Biochemist: The target is a glucuronosyltransferase from Meloidogyne enterolobii.

Target sequence: MSRLQVSYASSFSSPSVPVKYLSEKNENKYFLEKAKVKLFVTHGGQNSFNEILKAGVPMIVIPFFGDQLFNATIAEYLGIGLSIKPGDFIEKFQEAFNKIMDKRLLIRPSSYQKNAQEIAKTIKKLIEDKLTFSLTLLKRL

Starting minibinder: MKQLLLKEGKVRLFRDKNGDFYVAFYDDEDVEPDIEEYDIPEPNGGFTEDEAIEYYEFIVDFAKKYNQ

Structural biologist: All the structures and binding outcomes here are computed predictions, not measurements.

Biochemist: The first mutant carries Leu5Asn, Phe21Met, Phe47Ile and Phe58Tyr. Binder Leu5 and Phe21 only graze the target, while Phe47 rests on target Thr42, His43, Ile62 and Phe64, and Phe58 on target Phe89, Ile90 and Phe93. How does it compare with the start?

Structural biologist: It is predicted to bind worse, so the start remains the incumbent. No reliable pose emerges. Disturbed aromatic packing is plausible, but no single mutation can be blamed.

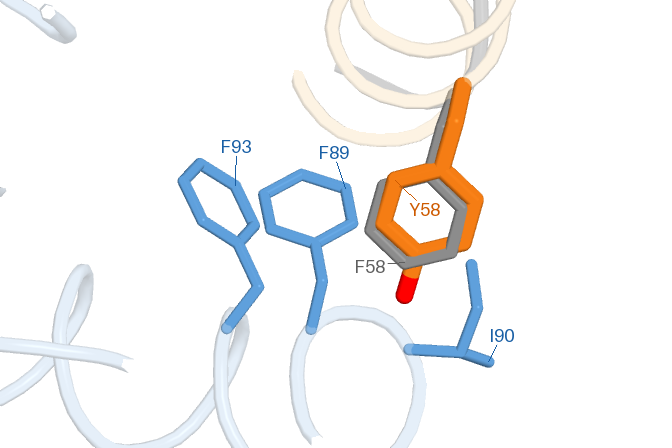
Phe58Tyr beside target Phe89, Ile90 and Phe93, with the old side chain gray, the new one orange and target residues blue. These views use one predicted model apiece and draw its polar contacts as dashes; the text counts only contacts that most of the models share.

Biochemist: Binder Asp34 has no lasting contact, and Glu37 brushes target Ser10. Do Asp34Val and Glu37Met tighten or loosen the complex?

Structural biologist: They loosen the modelled complex greatly, leaving its arrangement uncertain. Two acids become hydrophobic, but their sparse contacts don't explain the drop.

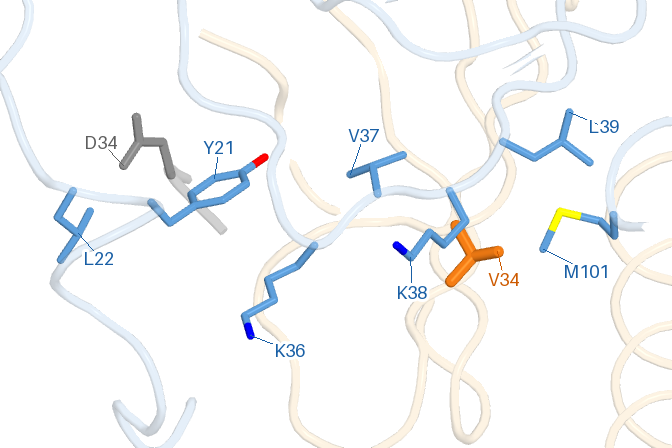
Asp34Val laid onto the earlier pose, with target residues including Tyr21, Leu22, Lys36 and Leu39.

Biochemist: Binder loop residue Asn18 touches target Asn47, and helix residue Ile59 meets target Val41, Phe89 and Phe93. Do Asn18Asp and Ile59Ala make a better binder?

Structural biologist: No, predicted binding is about the same, and the incumbent stays. In a shifted pose, Asp18 hydrogen-bonds to target Asn47 while Ala59 loses its packing, so gain and loss may cancel.

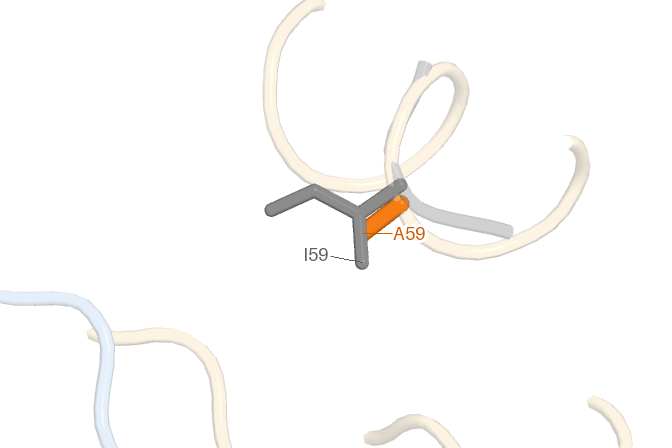
Ile59Ala, with the old binder laid onto the new pose.

Biochemist: Next come Asp27Asn, Asp34Asn, Tyr55His and Asn67Gln. Only binder Asp27 and Tyr55 have steady partners, target Lys36 and Lys38 for the former, Ile62 and Phe89 for the latter. How does binding compare?

Structural biologist: It is predicted to be worse, with no dependable pose. Removing an acid near lysines or making a hydrophobic contact more polar could each contribute.

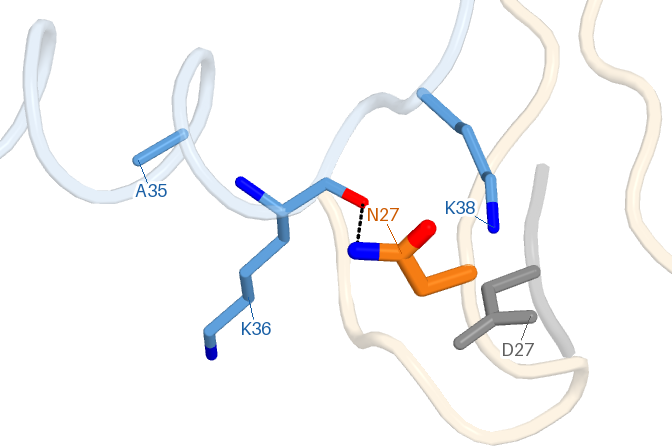
Asp27Asn beside target Ala35, Lys36 and Lys38.

Biochemist: Binder Asn18 meets target Asn47, and Tyr26, on the third strand, lies against target Lys36 and Val37. Do Asn18His and Tyr26Phe tighten or loosen things?

Structural biologist: They tighten the computed complex, giving a new incumbent. The pose shifts, with His18 still on target Asn47 and Phe26 keeping only target Val37. Those contacts don't account for the gain.

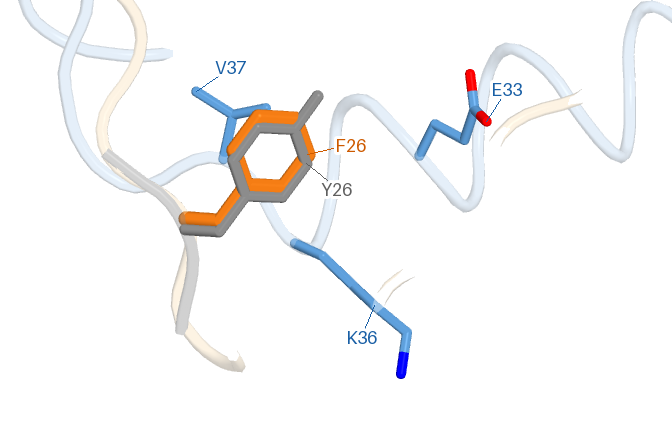
Tyr26Phe near target Glu33, Lys36 and Val37, with the old binder laid onto the new pose.

Biochemist: On the binder's first strand, Leu5 now skims target Pro18 and Val19, and Leu6 skims target Ser16. Do Leu5Tyr and Leu6Gly improve it?

Structural biologist: No, expected binding is similar, so neither is kept. The pose moves and neither replacement holds a contact, suggesting these leucines contribute little here.

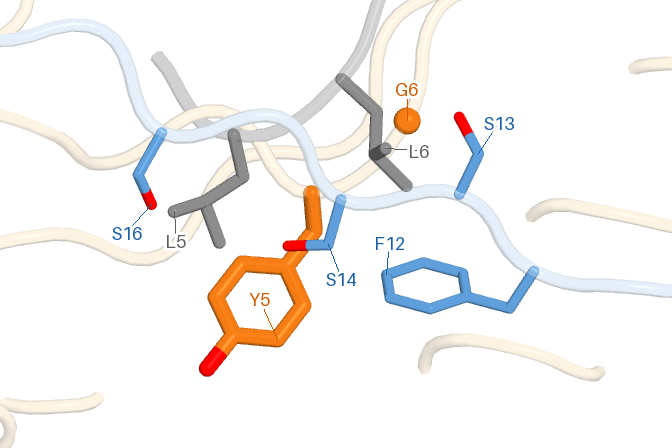
Leu5Tyr and Leu6Gly near target Phe12, Ser13, Ser14 and Ser16.

Biochemist: Binder Phe26 touches target Val37, and Tyr55 in the helix touches target Leu4, Ile62 and Phe89. How does a mutant with Phe26Tyr and Tyr55Ile compare?

Structural biologist: It is predicted to bind better and becomes the incumbent. Tyr26 regains target Lys36, and Ile55 keeps target Leu4 and Phe89. Binder Ala24 and Glu54 also reach target Val37 and Val6, respectively. The compact isoleucine may help the helix settle, though the reversion could matter too.

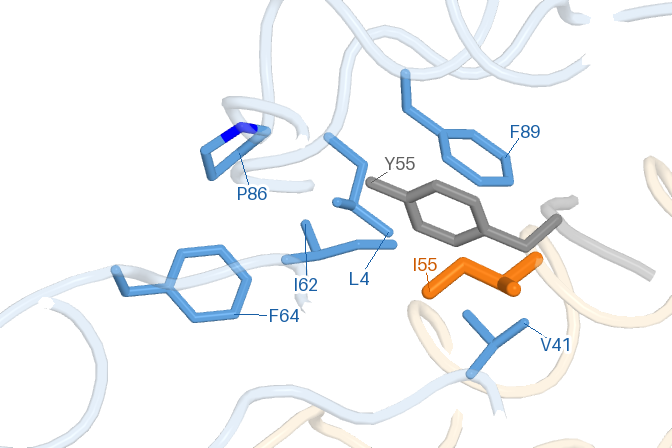
Tyr55Ile among target residues including Leu4, Val41, Ile62 and Phe89.

Biochemist: Now take His18Asn, Ile35Tyr, Phe47Tyr and Glu51Asp. The first three sites touch target Asn47, Leu22 and the patch around Phe64, respectively. Binder Glu51 lies along target Ser2 to Leu4, with a salt bridge and hydrogen bond to Arg3. Tighter or looser?

Structural biologist: Much looser in the prediction, with an altered pose. Asp51 loses those contacts, Tyr47 lets go of target Thr42 and Ile62, and Tyr35 hardly reaches target Leu22. Aspartate may be too short, and the added hydroxyl at 47 may suit its patch poorly.

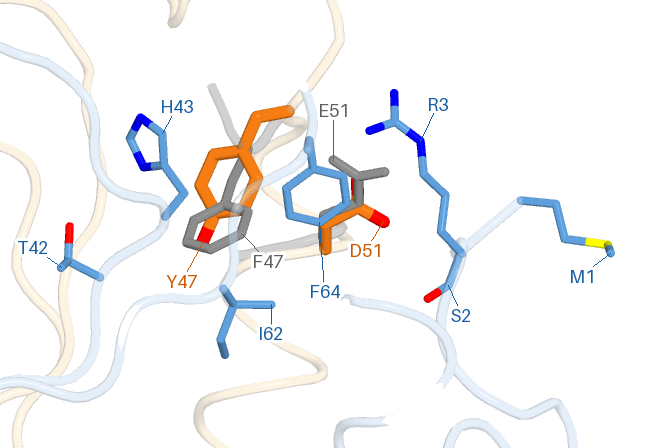
Phe47Tyr and Glu51Asp with target residues including Arg3, Thr42, His43, Ile62 and Phe64.

Biochemist: Binder Glu32 grazes target Leu32, and Phe58 sits on target Phe89, Ile90 and Phe93. Do Glu32Gly and Phe58Tyr make a better binder?

Structural biologist: No, a worse one by prediction. The pose shifts, although Tyr58 keeps that packing and hydrogen-bonds to the backbone of target Ile90. Burying a hydroxyl may cost more than the bond repays, or glycine may slacken the loop.

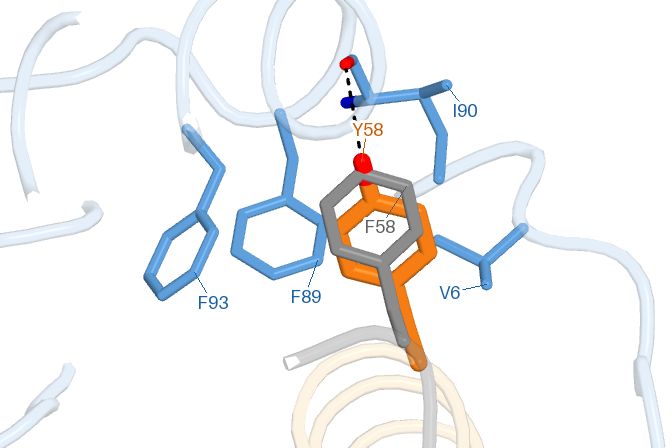
Phe58Tyr beside target Val6, Phe89, Ile90 and Phe93.

Biochemist: Lys2Arg, Val31Ile, Tyr56Phe and Tyr66Asn all replace residues without stable target contacts in the incumbent. How does this mutant compare?

Structural biologist: Its predicted binding is better, and it takes over as incumbent. Arg2 forms salt bridges with target Glu24 and Glu33, leans on Tyr30 and pairs with the Glu24 backbone. Binder Ile31 meets target Glu33 and Lys36, while Phe56 and Asn66 offer little contact. Binder Leu4 and Glu36 gain backbone bonds to target Leu22 and Ser23. Arginine's broad charged group may secure this strand pairing, though its effect isn't isolated.

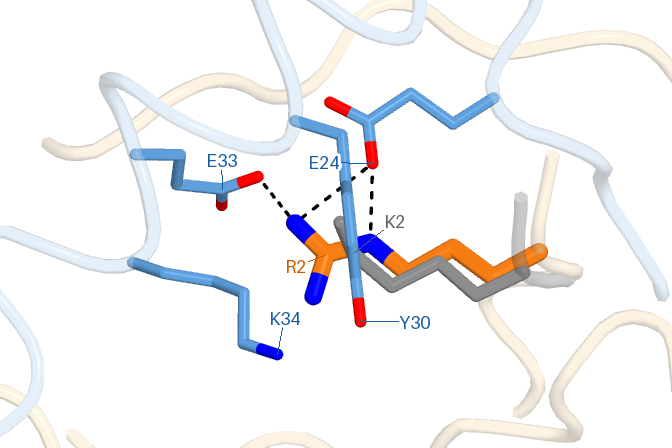
Lys2Arg beside target Glu24, Tyr30, Glu33 and Lys34.

Biochemist: Binder Phe25 pairs with the backbone of target Lys38 and Leu39, and its ring meets target Phe97 and Met101. Binder Asn44 has no steady partner. Do Phe25Ile and Asn44Glu tighten or loosen the complex?

Structural biologist: They loosen the modelled complex. Ile25 keeps the backbone bonds but packs against target Leu39 instead, and the shifted binder loses Arg2's hold on target Glu24. Isoleucine probably lacks the ring's reach.

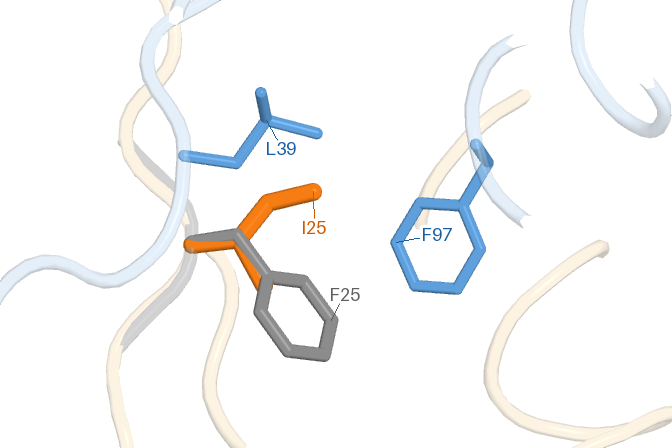
Phe25Ile near target Leu39 and Phe97, with the old binder laid onto the new pose.

Biochemist: Binder Leu4 pairs with target Leu22, and Phe62 lies on target Phe93, Gln94 and Phe97. Are Leu4Lys and Phe62Lys an improvement?

Structural biologist: No, predicted binding is far worse. The pose changes, Lys4 disengages and Lys62 keeps only target Gln94. Charged side chains likely fit these hydrophobic surfaces badly.

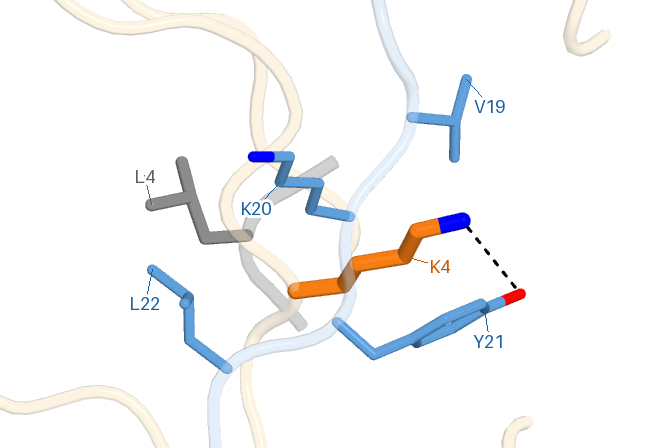
Leu4Lys beside target Val19, Lys20, Tyr21 and Leu22.

Biochemist: Binder Leu5 touches target Tyr21, Ile35 touches target Leu22, and Ile55 touches target Leu4 and Phe89, while Asp39 has no lasting contact. How do Leu5Gln, Ile35Arg, Asp39Gly and Ile55Val fare against the incumbent?

Structural biologist: The mutant is expected to bind far worse, and it cannot be placed with confidence. Eroding several hydrophobic contacts together is a possible cause.

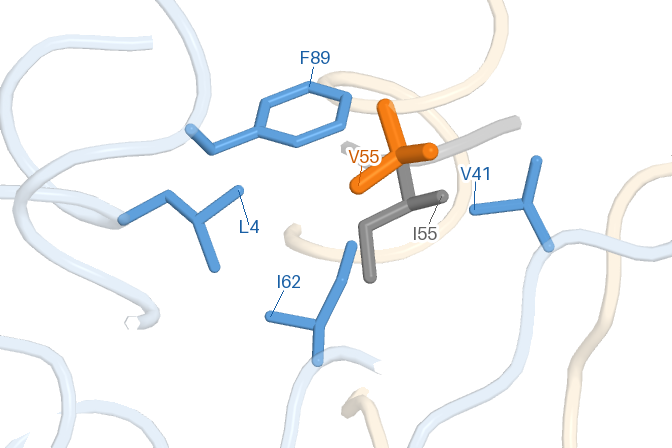
Ile55Val among target Leu4, Val41, Ile62 and Phe89.

Biochemist: Binder Asp20 rests on target His43, and Lys65 brushes target Ser11. Do Asp20Glu and Lys65Glu tighten or loosen the complex?

Structural biologist: Neither, as computed binding is about level, and the incumbent stands. Glu20 still meets target His43, so the longer acid seems tolerated. Binder Arg2 and Leu4 lose backbone bonds without an evident net cost.

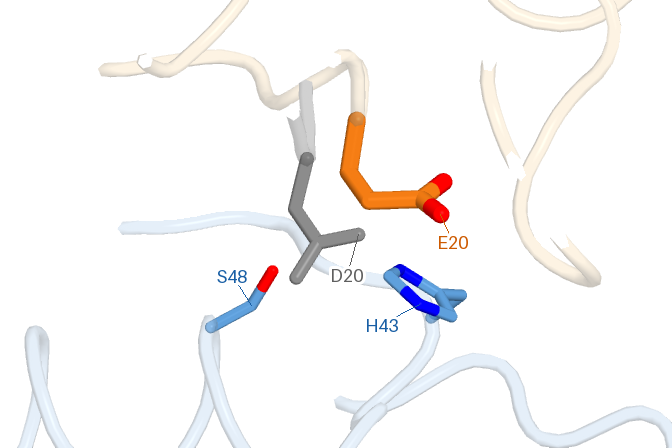
Asp20Glu beside target His43 and Ser48.

Biochemist: Binder Arg2 bridges target Glu24 and Glu33, and Glu8 skims the target loop around Ser16. His18 meets target Asn47, and Ile59 meets target Val41, Phe89 and Phe93. Do Arg2Lys, Glu8Ala, His18Asp and Ile59Val make a better binder?

Structural biologist: No, a far worse one in the prediction. Asp18 hydrogen-bonds to target Asn47, but Lys2 holds nothing and Val59 keeps only target Phe93. Since Asp18 with a smaller residue at 59 is tolerated in an earlier mutant, I suspect the lost arginine most.

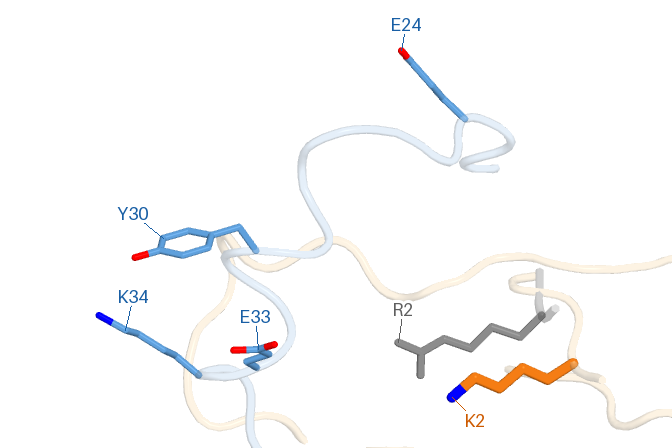
Arg2Lys beside target Glu24, Tyr30, Glu33 and Lys34.

Biochemist: Binder Leu5 lies against target Tyr21, and Glu57 against target Phe12. How does binding compare after Leu5Met and Glu57Met?

Structural biologist: It is predicted to be far worse. Neither methionine keeps its contact, the pose moves, and binder Arg2 parts from target Glu24. Leu5 may matter more now that its strand is engaged, though Glu57Met could equally be responsible.

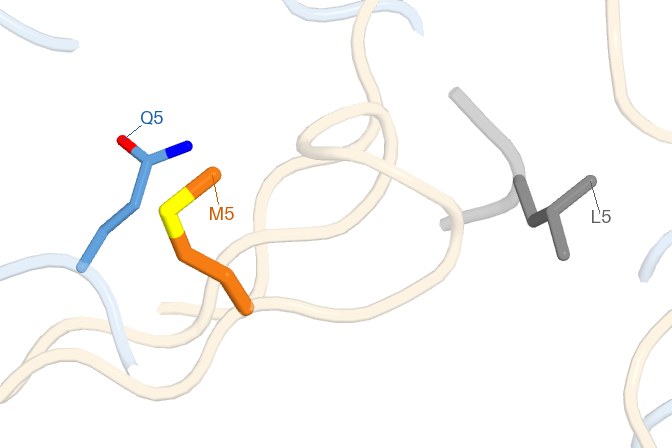
Leu5Met near target Gln5, with the old binder laid onto the new pose.

Biochemist: Binder Thr48 just reaches target Arg3, the salt-bridge partner of binder Glu51. Do Thr48Asp and Glu51Trp tighten or loosen the complex?

Structural biologist: They loosen the computed complex. In a changed pose, Trp51 lies on target Phe64 and Pro86, and Asp48 has no steady partner. The new packing apparently cannot replace the polar hold on target Arg3.

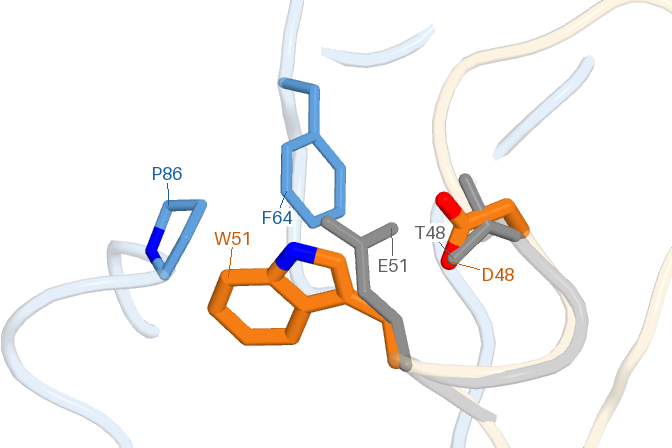
Glu51Trp and Thr48Asp with target Phe64 and Pro86, the old binder laid onto the new pose.

Biochemist: Binder Phe14 has no stable contact, Asp27 pairs with target Lys36, and Phe58 and Phe62 cover the target helix from Phe89 to Phe97. Do Phe14Gly, Asp27Ala, Phe58Leu and Phe62Tyr improve the binder?

Structural biologist: No, expected binding is far worse, with no trustworthy pose. Glycine might destabilize the binder's second strand, and the helix mutations might spoil aromatic packing.

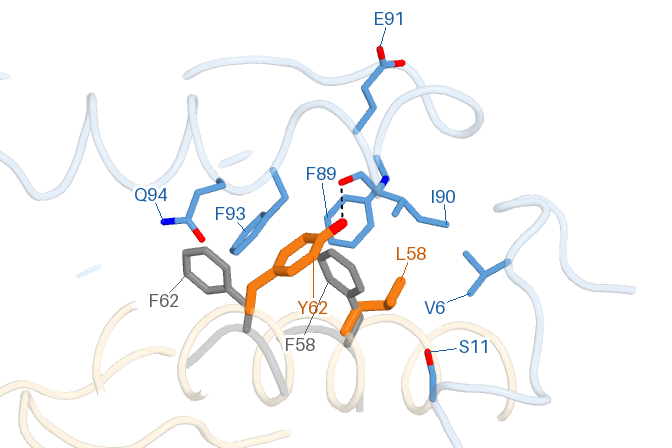
Phe62Tyr and Phe58Leu near target residues including Phe89, Ile90, Phe93 and Gln94.

Biochemist: Binder Tyr38 pairs with the backbone of target Tyr21 and touches Ser23, while binder Asp61 grazes target Ser11 to Ser13. How does a mutant with Tyr38Ser and Asp61Leu compare?

Structural biologist: It is predicted to bind comparably and isn't adopted. Ser38 disengages, Leu61 only brushes target Phe12, and binder Arg2 and Leu4 lose backbone bonds. Binder Asp27 gains packing against target Lys36, but that hardly explains the tolerance.

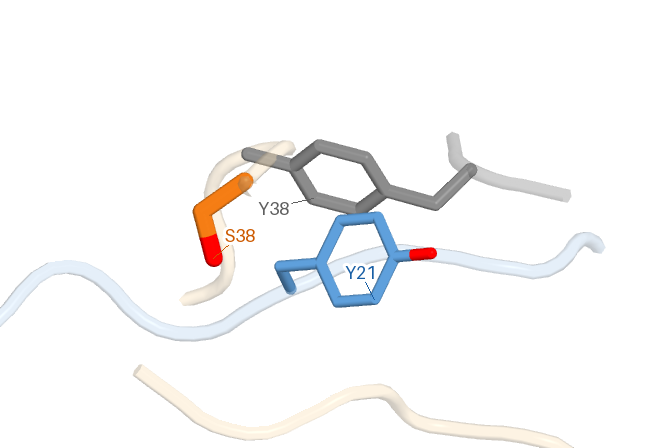
Tyr38Ser beside target Tyr21, with the old binder laid onto the new pose.

Biochemist: Which design is best overall?

Structural biologist: The incumbent, carrying Lys2Arg, Asn18His, Val31Ile, Tyr55Ile, Tyr56Phe and Tyr66Asn. It is predicted to bind far better than the start, with a confidently modelled interface.

Final sequence: MRQLLLKEGKVRLFRDKHGDFYVAFYDDEDIEPDIEEYDIPEPNGGFTEDEAIEIFEFIVDFAKKNNQ

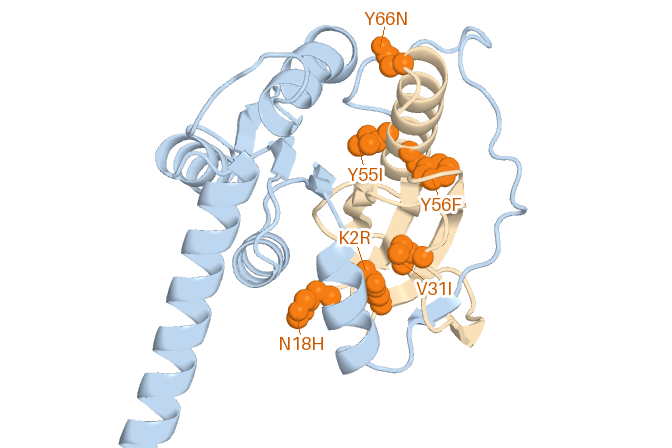
The whole final complex, with the target pale blue, the binder pale orange and side chains that differ from the start as orange spheres.

Biochemist: So what does this target want from a binder?

Structural biologist: The predictions favor backbone pairing backed by hydrophobic packing. Binder Val23, Phe25 and Asp27 pair along target Lys36 to Val41. Phenylalanines at binder positions 25, 58 and 62, with isoleucines at 55 and 59, cover the target's aromatic helix, while binder Phe47 covers target Ile62 and Phe64. Aliphatic residues at binder positions 4, 5 and 35 suit target Tyr21 and Leu22.

They also favor long, complementary charges: binder Arg2 for target Glu24 and Glu33, and binder Glu51 for target Arg3. Binder positions 20, 38, 61 and 65 look more forgiving. They disfavor replacing those two charges, putting charge into the hydrophobic contacts, and shrinking or hydroxylating the interface phenylalanines. Every mutant combines mutations, so each single-position preference remains an inference.